Designing a nanobody against a DUF2203 family protein

The chemical problem at this site is that helices, strands and loops bring greasy side chains, charged groups and backbone amides close together. A binder has to cover nonpolar surface while replacing the hydrogen bonds that polar groups give up when water is displaced. The target is a DUF2203 family protein from the Nitrospinae/Tectomicrobia group, possibly one domain of it, and the binder is a 113-residue nanobody. All structures and binding outcomes here come from a model, and none has been measured.

Target sequence: MSKKYFTVEEANRLLPEIIPILRRLMRLHRSISTIAPREVKRLARSRAQNGGSAQGNRYLHDYRQFRSWLLRLQEMGVLLKDVEQGLIDFPHLREGREVYLCWQLGEKGITYWHEIHAGYAGRQPL

Starting nanobody: EVQLVESGGGVVQPGGSLRLSCVASRITSSTSPMAWYRQTPGNQRDWLATIQVYSPPLYADSVKGRFTVSRDNAKNTVYLQMNSLRPEDTALYYCRDQNHGYWGQGTLVTVSS

Predicted structure:
């Protein structure tokens, strides 16, 4: 289907639904990130040979949950930009061109935008 | 202190290749979109490419097909592979953390015979 663009009002209406999803993603990210990349390979080998470990099974479960919630967010048309800082963007049309509405967890509502390639650091007030 | 340090610049002949590196310290680059820019004297910095976190990379039309951005999270490093270099690619090349706004010092690329 065609790409969804949000008005400021539409994006604000989604925030109550997005916030719990984003908090789940942040929690799952922290759990997944406690395992170093070399240990991930080791845990995968252990699972193949020995039916897994409690740590390896938790990692895989949390990873699948993270993917599921990330997909849910993406299906809403929302772009996750920094899971650690709780940053998201919404595609938006400003004077006929695509920009991003920018929101960080803890902000009351959508009050910033930026050029697609400028990122959070280049955001400007609406 | 957060630092972004570019390296890999140098002198290369037209049609050649270079790989630039951007090493981050005191910040995890894997969770932030990281971008490459270039600048010639008297001009603004031009955006070239962004490696995103959960989405495919983005490229400016001027470098699409010739430049490739990638990352190595274990080394906290972002790369810019530049192929089929032209004299007009001569510039100072910068990396930038798009979430936090940090800039590197730049690395010079000269394409000349």
């Amino acid at each position: 289907m065609s790409k969804k663009y949000f008005t400021v009002e539409e994006a604000n209406r989604l925030l109550p639904e997005i916030i719990p999803i984003l908090r789940r993603l942040m929690r799952l990210h922290r759990s997944i990130s406690t395992i170093a990349p070399r240990e991930v390979k080791r845990l995968a080998r252990s699972r193949a040979q020995n039916g897994g470990s409690a740590q390896g099974n938790r990692y895989l479960h949390d990873y699948r949950q993270f993917r599921s919630w990330l997909l849910r967010l993406q299906e809403m048309g929302v772009l996750l930009k920094d899971v650690e800082q709780g940053l998201i963007d919404f595609p938006h049309l400003r004077e006929g061109r695509e920009v991003y509405l920018c929101w960080q967890l803890g902000e009351k509502g959508i009050t910033y935008w930026h050029e697609i390639h400028a990122g959070y650091a280049g955001r400007q007030p609406l | 202190e957060v630092q972004l340090v570019e390296s890999g610049g140098g002198v290369v002949q037209p049609g050649g290749s270079l790989r630039l590196s951007c090493v981050a310290s005191r910040i995890t680059s894997s969770t932030s979109p990281m971008a490459w820019y270039r600048q010639t004297p008297g001009n603004q910095r031009d955006w070239l490419a962004t490696i995103q976190v959960y989405s495919p990379p983005l490229y400016a039309d001027s470098v699409k097909g010739r430049f490739t951005v990638s990352r190595d999270n274990a080394k906290n490093t972002v790369y810019l592979q530049m192929n089929s270099l032209r004299p007009e690619d001569t510039a100072l090349y910068y990396c930038r953390d798009q979430n936090h706004g940090y800039w590197g010092q730049g690395t010079l690329v000269t394409v000349s015979s």

Numbering runs sequentially along each chain and follows no antibody scheme. In the starting model, the binder's CDR2 lays Tyr54 against target Phe66, Leu70 and Leu80, and hydrogen-bonds to target Lys81 through Gln52. In CDR3, Gln98 bonds to the target backbone at His117, Tyr120 and Ala121, while Asn99 sits by target Lys81, Asp82 and Leu87. CDR1 Thr31 rests on target Glu84, and framework Trp47 on target His117. Each round makes one edit to the working design, meaning the best so far, and is judged against it.

Round 1. Introduced into CDR3, His100→Asp is predicted to be a neutral change for binding. The histidine only grazes target Asp82 and Ala121, and the aspartate is just as loosely placed by Gln85 and Ala121. Elsewhere, binder Thr31 gains a hydrogen bond to target Asp82, while binder Asn99 loses its bond to the Lys81 backbone. Position 100 seems too peripheral for the new charge to matter, and His100 stays.

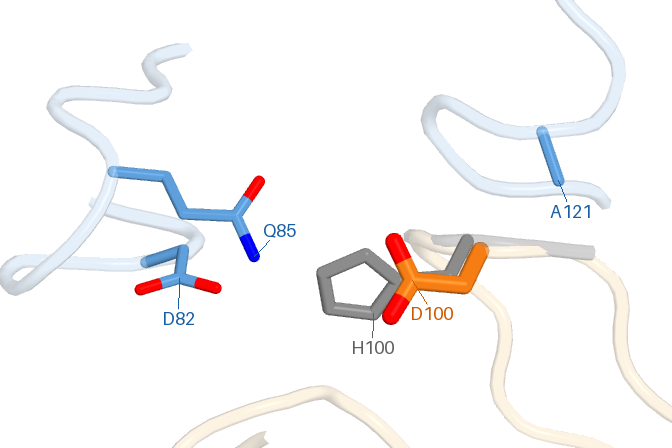
His100→Asp near target Asp82, Gln85 and Ala121, with the old side chain in gray, the new one in orange and target residues in blue, as in all the close-ups. The close-ups each come from a single predicted structure, whose polar contacts are dashed; some don't hold up in repeat predictions, and the text doesn't count them.

Round 2. Should the binder carry Tyr54→His in CDR2, its predicted affinity falls sharply. Tyrosine covers target Phe66, Leu70 and Leu80, whereas with histidine the model cannot place the binder reliably. There are no new contacts to inspect, but a smaller, more polar ring is plausibly a poor cover for this hydrophobic patch. Tyr54 is retained.

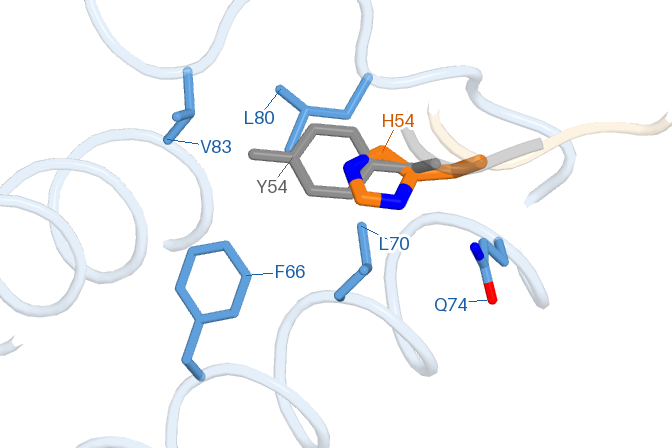
Tyr54→His with target Phe66, Leu70, Gln74, Leu80 and Val83.

Round 3. With Gln98→Arg installed in CDR3, the nanobody is expected to be a far inferior binder. Glutamine hydrogen-bonds to the backbone of target His117, and its own main chain pairs with Tyr120 and Ala121. The arginine variant yields no trustworthy complex. A longer, charged side chain probably cannot fit where the neutral amide meets the loop, so Gln98 stays.

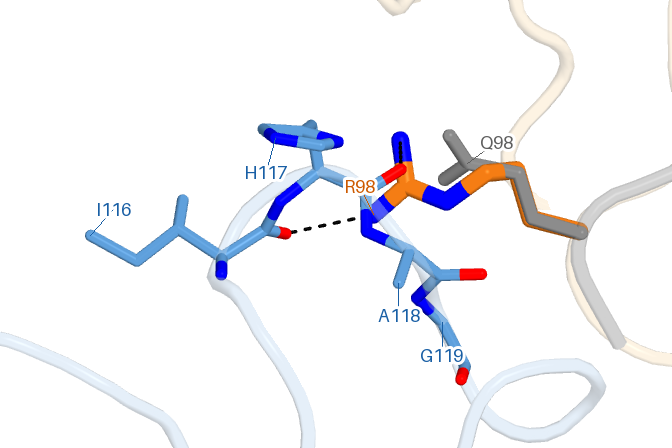
Gln98→Arg beside target Ile116, His117, Ala118 and Gly119.

Round 4. Taken on its own, Tyr54→Ile appears to disfavor binding strongly in the prediction. The tyrosine's packing on target Phe66, Leu70 and Leu80 gives way to an uncertain binding mode. Isoleucine is thoroughly nonpolar, so greasiness alone seems insufficient. Read alongside histidine, this suggests that the patch needs the reach and broad face of a large ring. The edit is dropped.

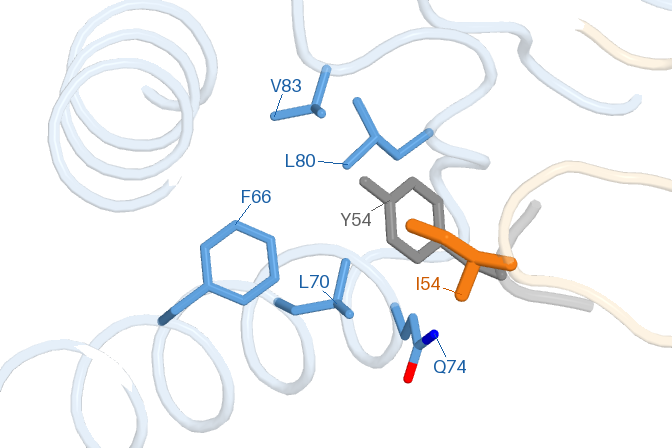
Tyr54→Ile with target Phe66, Leu70, Gln74, Leu80 and Val83.

Round 5. Introduced into CDR3, Gln98→Trp is a large setback for predicted binding. In place of glutamine's bonds to the target backbone at His117, Tyr120 and Ala121, the model offers no dependable arrangement. A rigid indole is much bulkier than an amide and may keep the two main chains from meeting. The working design is unchanged.

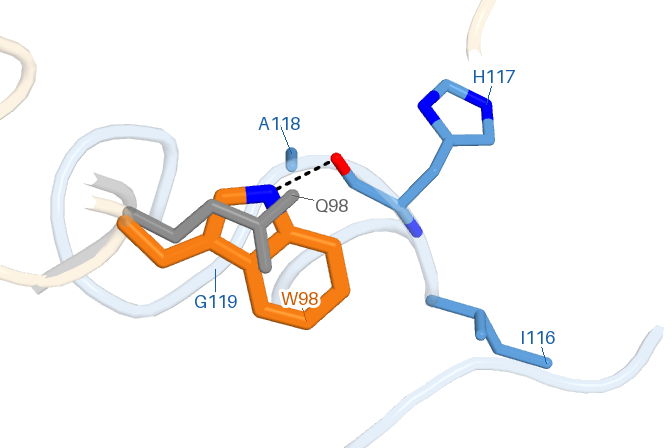
Gln98→Trp beside target Ile116, His117, Ala118 and Gly119.

Round 6. Should the binder carry Asn99→Leu in CDR3, its affinity is predicted to fall. Asparagine hydrogen-bonds to target Asp82 and the Lys81 backbone, and leans on Leu87. Leucine cannot make those side-chain bonds, and the variant does not dock convincingly. This result alone cannot tell us whether lost polarity or an awkward shape is responsible. Asn99 remains.

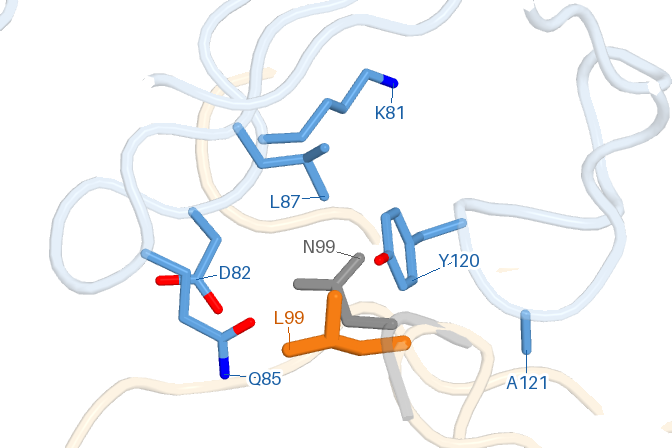
Asn99→Leu among target Lys81, Asp82, Gln85, Leu87, Tyr120 and Ala121.

Round 7. With Leu58→Gln installed in CDR2, the model expects a superior binder. Leucine only brushes target Ile116, and glutamine has no persistent target contact in this model. Binder Thr31 gains a bond to target Asp82 and binder Asn99 loses its bond to the Lys81 backbone, but the same exchange brought no benefit in round 1. The contacts therefore do not explain the gain. Gln58 enters the working design.

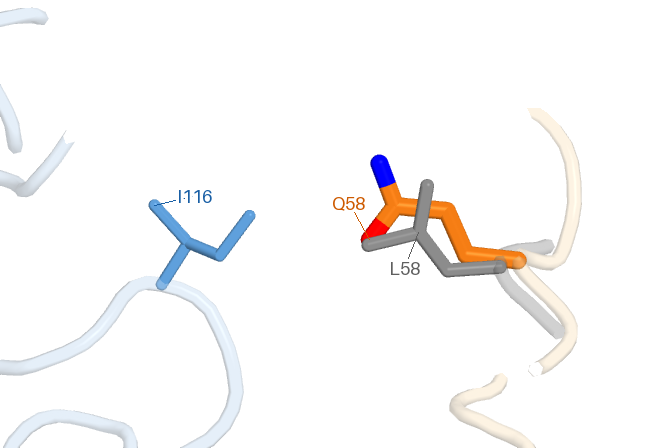
Leu58→Gln near target Ile116.

Round 8. Taken on its own, Ser55→Gln in CDR2 appears to favor binding in the model. Serine makes no lasting contact with the target. Glutamine reaches the target strand, packs against Leu79 and Lys81, and hydrogen-bonds to Lys81 and the backbone of Leu80. The likely benefit is that its methylenes provide reach and packing while its amide satisfies polar groups on the strand. Gln55 is carried forward with Gln58.

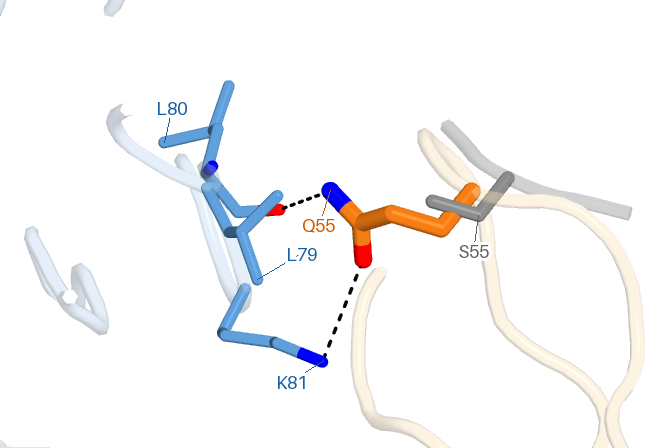
Ser55→Gln alongside target Leu79, Leu80 and Lys81.

Round 9. Introduced into this working design, Gln98→Tyr is a predicted setback for binding. Tyrosine keeps the main-chain pairing with target Tyr120 and Ala121, packs on Lys81, Leu87, His114, Gly119 and Tyr120, and hydrogen-bonds to Asp89. Binder Ser29 and Ser30 also gain bonds to target Asp82 and Glu84, respectively. However, the bond to the His117 backbone disappears, and binder Gln55 loses its packing on Leu79 and Lys81 and its bond to Leu80. The ring seems to be accommodated at the expense of more useful contacts, so Gln98 is kept.

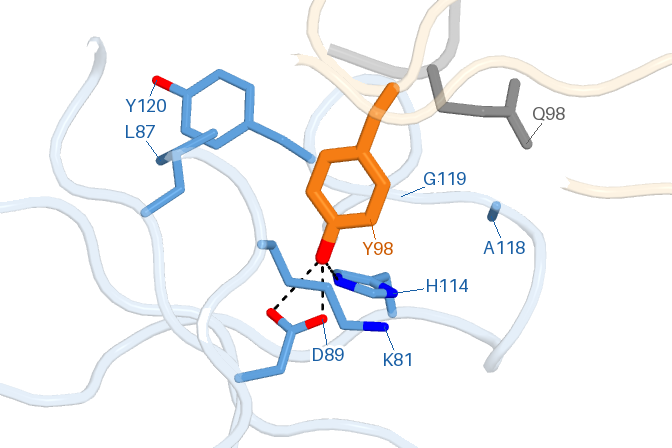
Gln98→Tyr among target Lys81, Leu87, Asp89, His114, Ala118, Gly119 and Tyr120.

Round 10. Should the binder carry Gln55→Trp, its computed affinity drops. Tryptophan still packs on target Leu79 and bonds to the Leu80 backbone, and it reaches Gln74, while binder Ser30 gains a bond to target Glu84. What goes missing is both the packing and the hydrogen bond with Lys81. A flexible amide probably suits that lysine better than an indole, which has no good acceptor for it. Gln55 stays.

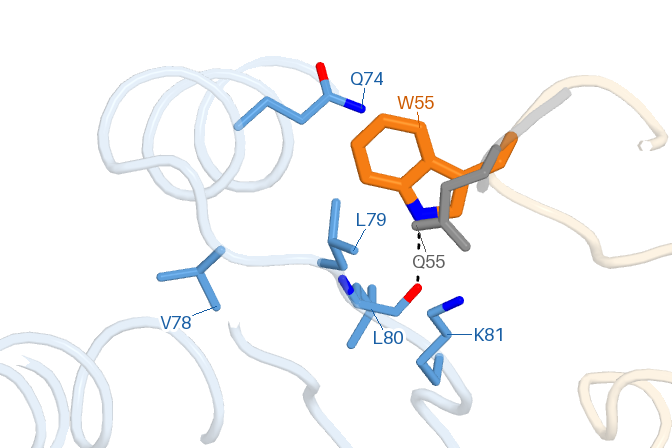
Gln55→Trp with target Gln74, Val78, Leu79, Leu80 and Lys81.

Round 11. With Gln58→Gly installed, the nanobody is predicted to be an equivalent binder. Glutamine by now lightly touches target Tyr100 and Ile116, and glycine has no stable contact. Since removing the side chain costs nothing evident, the gain in round 7 may owe more to losing leucine than to acquiring glutamine. The working design keeps Gln58.

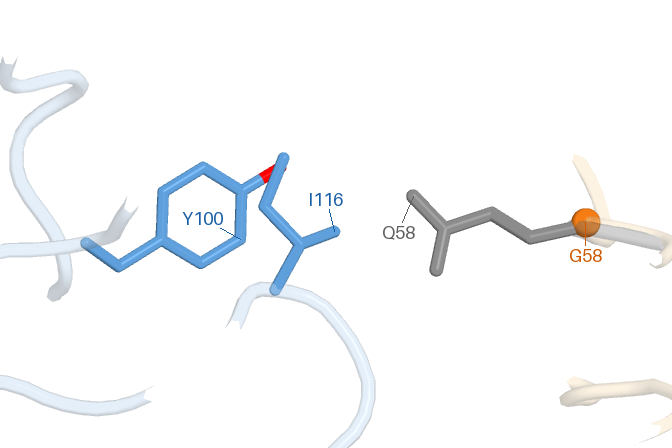
Gln58→Gly near target Tyr100 and Ile116.

Round 12. Taken on its own in the updated design, Tyr54→Ile again appears to disfavor predicted binding strongly. Tyrosine now covers target Val83 as well as Phe66, Leu70 and Leu80, and isoleucine again leaves the binder's placement unresolved. The neighboring Gln55 evidently cannot compensate for the missing ring. Tyr54 stays.

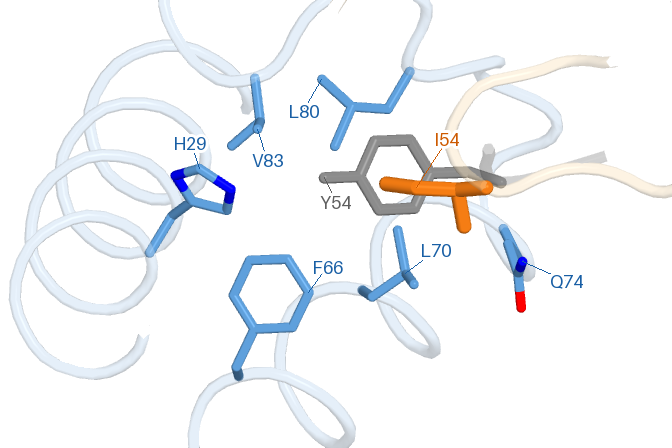
Tyr54→Ile with target His29, Phe66, Leu70, Gln74, Leu80 and Val83.

Round 13. Introduced into CDR3, Asn99→Val is an improvement for modelled binding. Asparagine at this stage bonds to target Asp82 and packs on Leu87. Valine gives up the hydrogen bond and packs on both residues, so a polar side chain is not required here. Its compact, beta-branched shape may fit where the longer leucine did not, although leucine was tried before the CDR2 edits, when Asn99 still bonded to the Lys81 backbone. Val99 joins the working design.

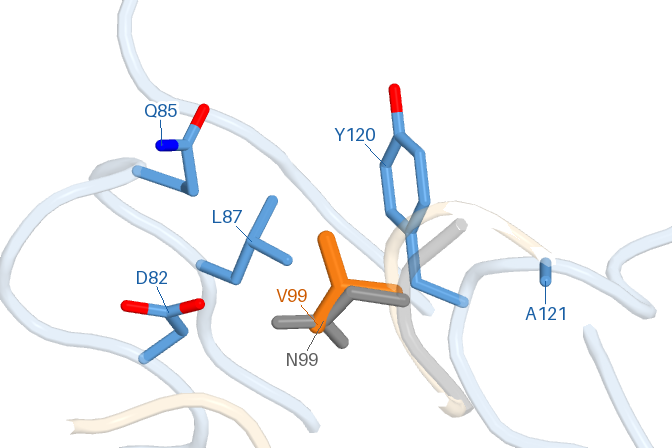
Asn99→Val among target Asp82, Gln85, Leu87, Tyr120 and Ala121.

Round 14. Should the binder carry Gly101→Arg in CDR3, its affinity is expected to fall. Glycine just skims target Ala121, whereas arginine packs on it and bonds to its backbone, and binder Thr31 adds packing on target Asp82. But the working design also holds the target backbone at His117 through binder Tyr37 and at Ala118 through binder Arg96, and both bonds are lost. The larger residue may shift the binder against this loop. Gly101 is retained.

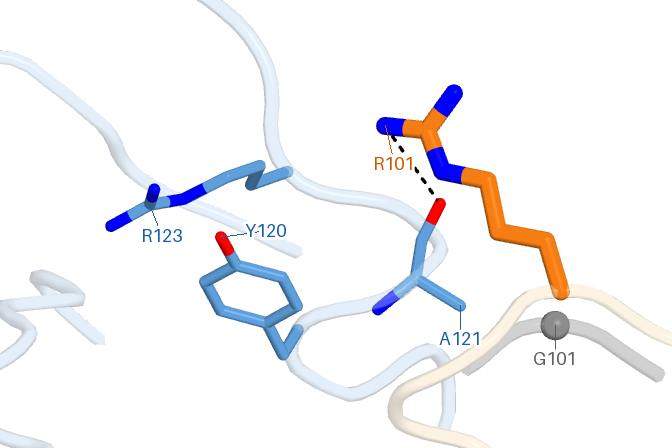
Gly101→Arg by target Tyr120, Ala121 and Arg123.

Round 15. With Ser32→Ala installed in CDR1, the model predicts an equivalent binder. Serine's hydrogen bond to target Asp82 shrinks to a glancing contact, while the backbone of binder Ser30 gains a bond to target Glu84. Either the new bond compensates or the old one contributes little. Ser32 stays.

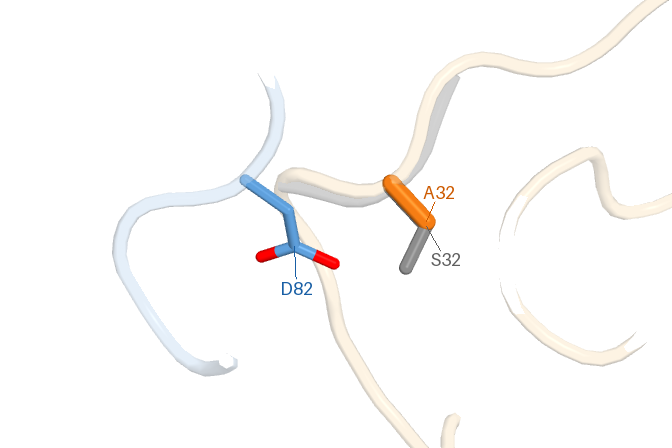
Ser32→Ala next to target Asp82.

Round 16. Taken on its own, Ser32→Thr appears binding-neutral in the model. Threonine preserves the hydroxyl and the hydrogen bond to target Asp82, and its extra methyl finds no new partner. With no advantage, it is not adopted.

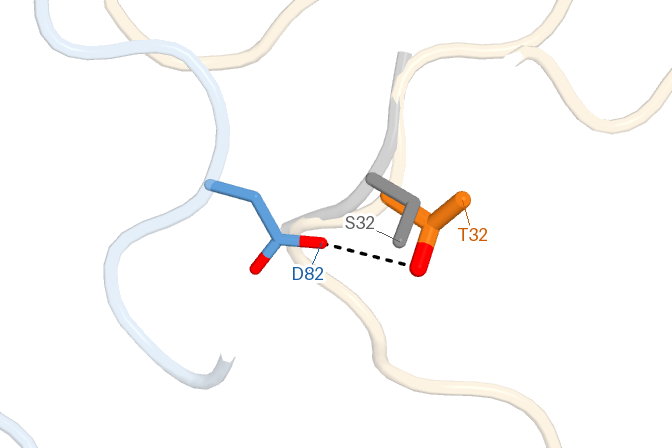
Ser32→Thr next to target Asp82.

Round 17. Introduced into CDR1, Ser30→Thr is a neutral change for computed binding. Both side chains make only marginal contact with target Glu84, as one would expect at the rim of an interface, where a methyl has little to bury. Ser30 remains.

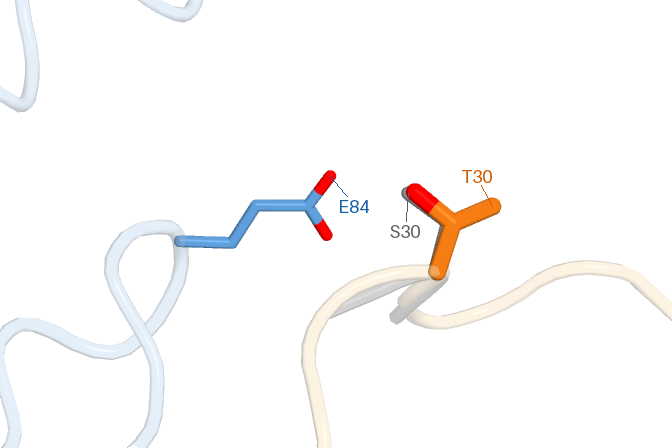
Ser30→Thr near target Glu84.

Round 18. Should the binder carry Thr31→Ser in CDR1, its predicted affinity holds steady. Threonine bonds to target Asp82 and packs on Val83 and Glu84. Serine lets go of Val83, packs on Asp82 and Glu84, and moves its hydrogen bond to Glu84. Either carboxylate seems an acceptable partner for a small hydroxyl side chain. Thr31 is kept.

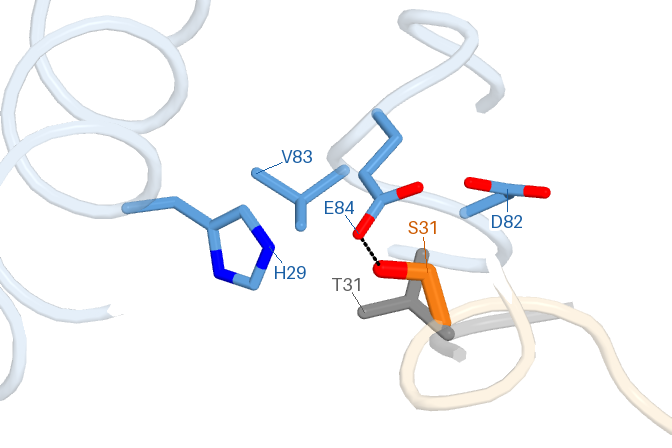
Thr31→Ser with target His29, Asp82, Val83 and Glu84.

The best design overall is the one from round 13, carrying Ser55→Gln, Leu58→Gln and Asn99→Val. It is predicted to bind far better than the starting nanobody, and its interface is modelled with confidence. In that model, binder Gln58 also hydrogen-bonds to target His117, and binder Ser29 to target Glu84.

Final nanobody: EVQLVESGGGVVQPGGSLRLSCVASRITSSTSPMAWYRQTPGNQRDWLATIQVYQPPQYADSVKGRFTVSRDNAKNTVYLQMNSLRPEDTALYYCRDQVHGYWGQGTLVTVSS

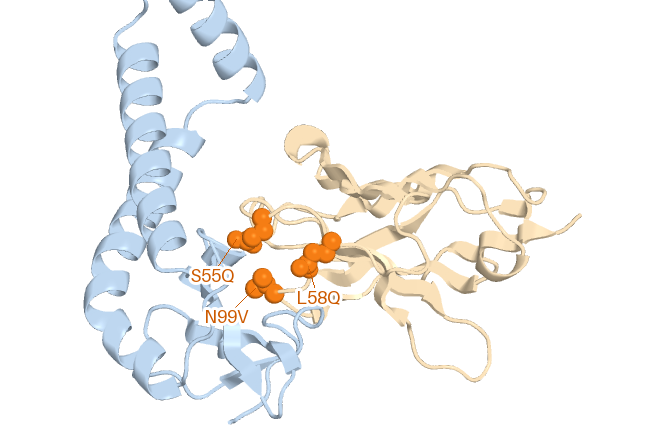
The whole final complex, with the target in pale blue, the binder in pale orange and the side chains that differ from the start as orange spheres.

So what does this target want? The predictions favor a large aromatic ring at binder position 54, over target Phe66, Leu70, Leu80 and Val83, and a slim, neutral amide at 98, against the backbone of the His117–Ala121 loop. These positions are the most sensitive, and no tested replacement matches tyrosine or glutamine there. The model also favors a long, flexible amide at 55 along the target's Leu79–Lys81 strand, and a compact hydrophobe at 99 against target Asp82 and Leu87. Binder Tyr37, Trp47, Gln52 and Arg96 supply supporting contacts, though none was varied. CDR1 tolerates swaps among small residues beside target Asp82 and Glu84, and position 58 does as well with glycine as with glutamine.

The predictions argue against histidine or isoleucine at 54, tryptophan at 55, leucine at 58 or 99, arginine or an aromatic at 98, and arginine in place of Gly101. Above all, they discourage buying new contacts with a bulky side chain when it costs existing hydrogen bonds to the target's backbone.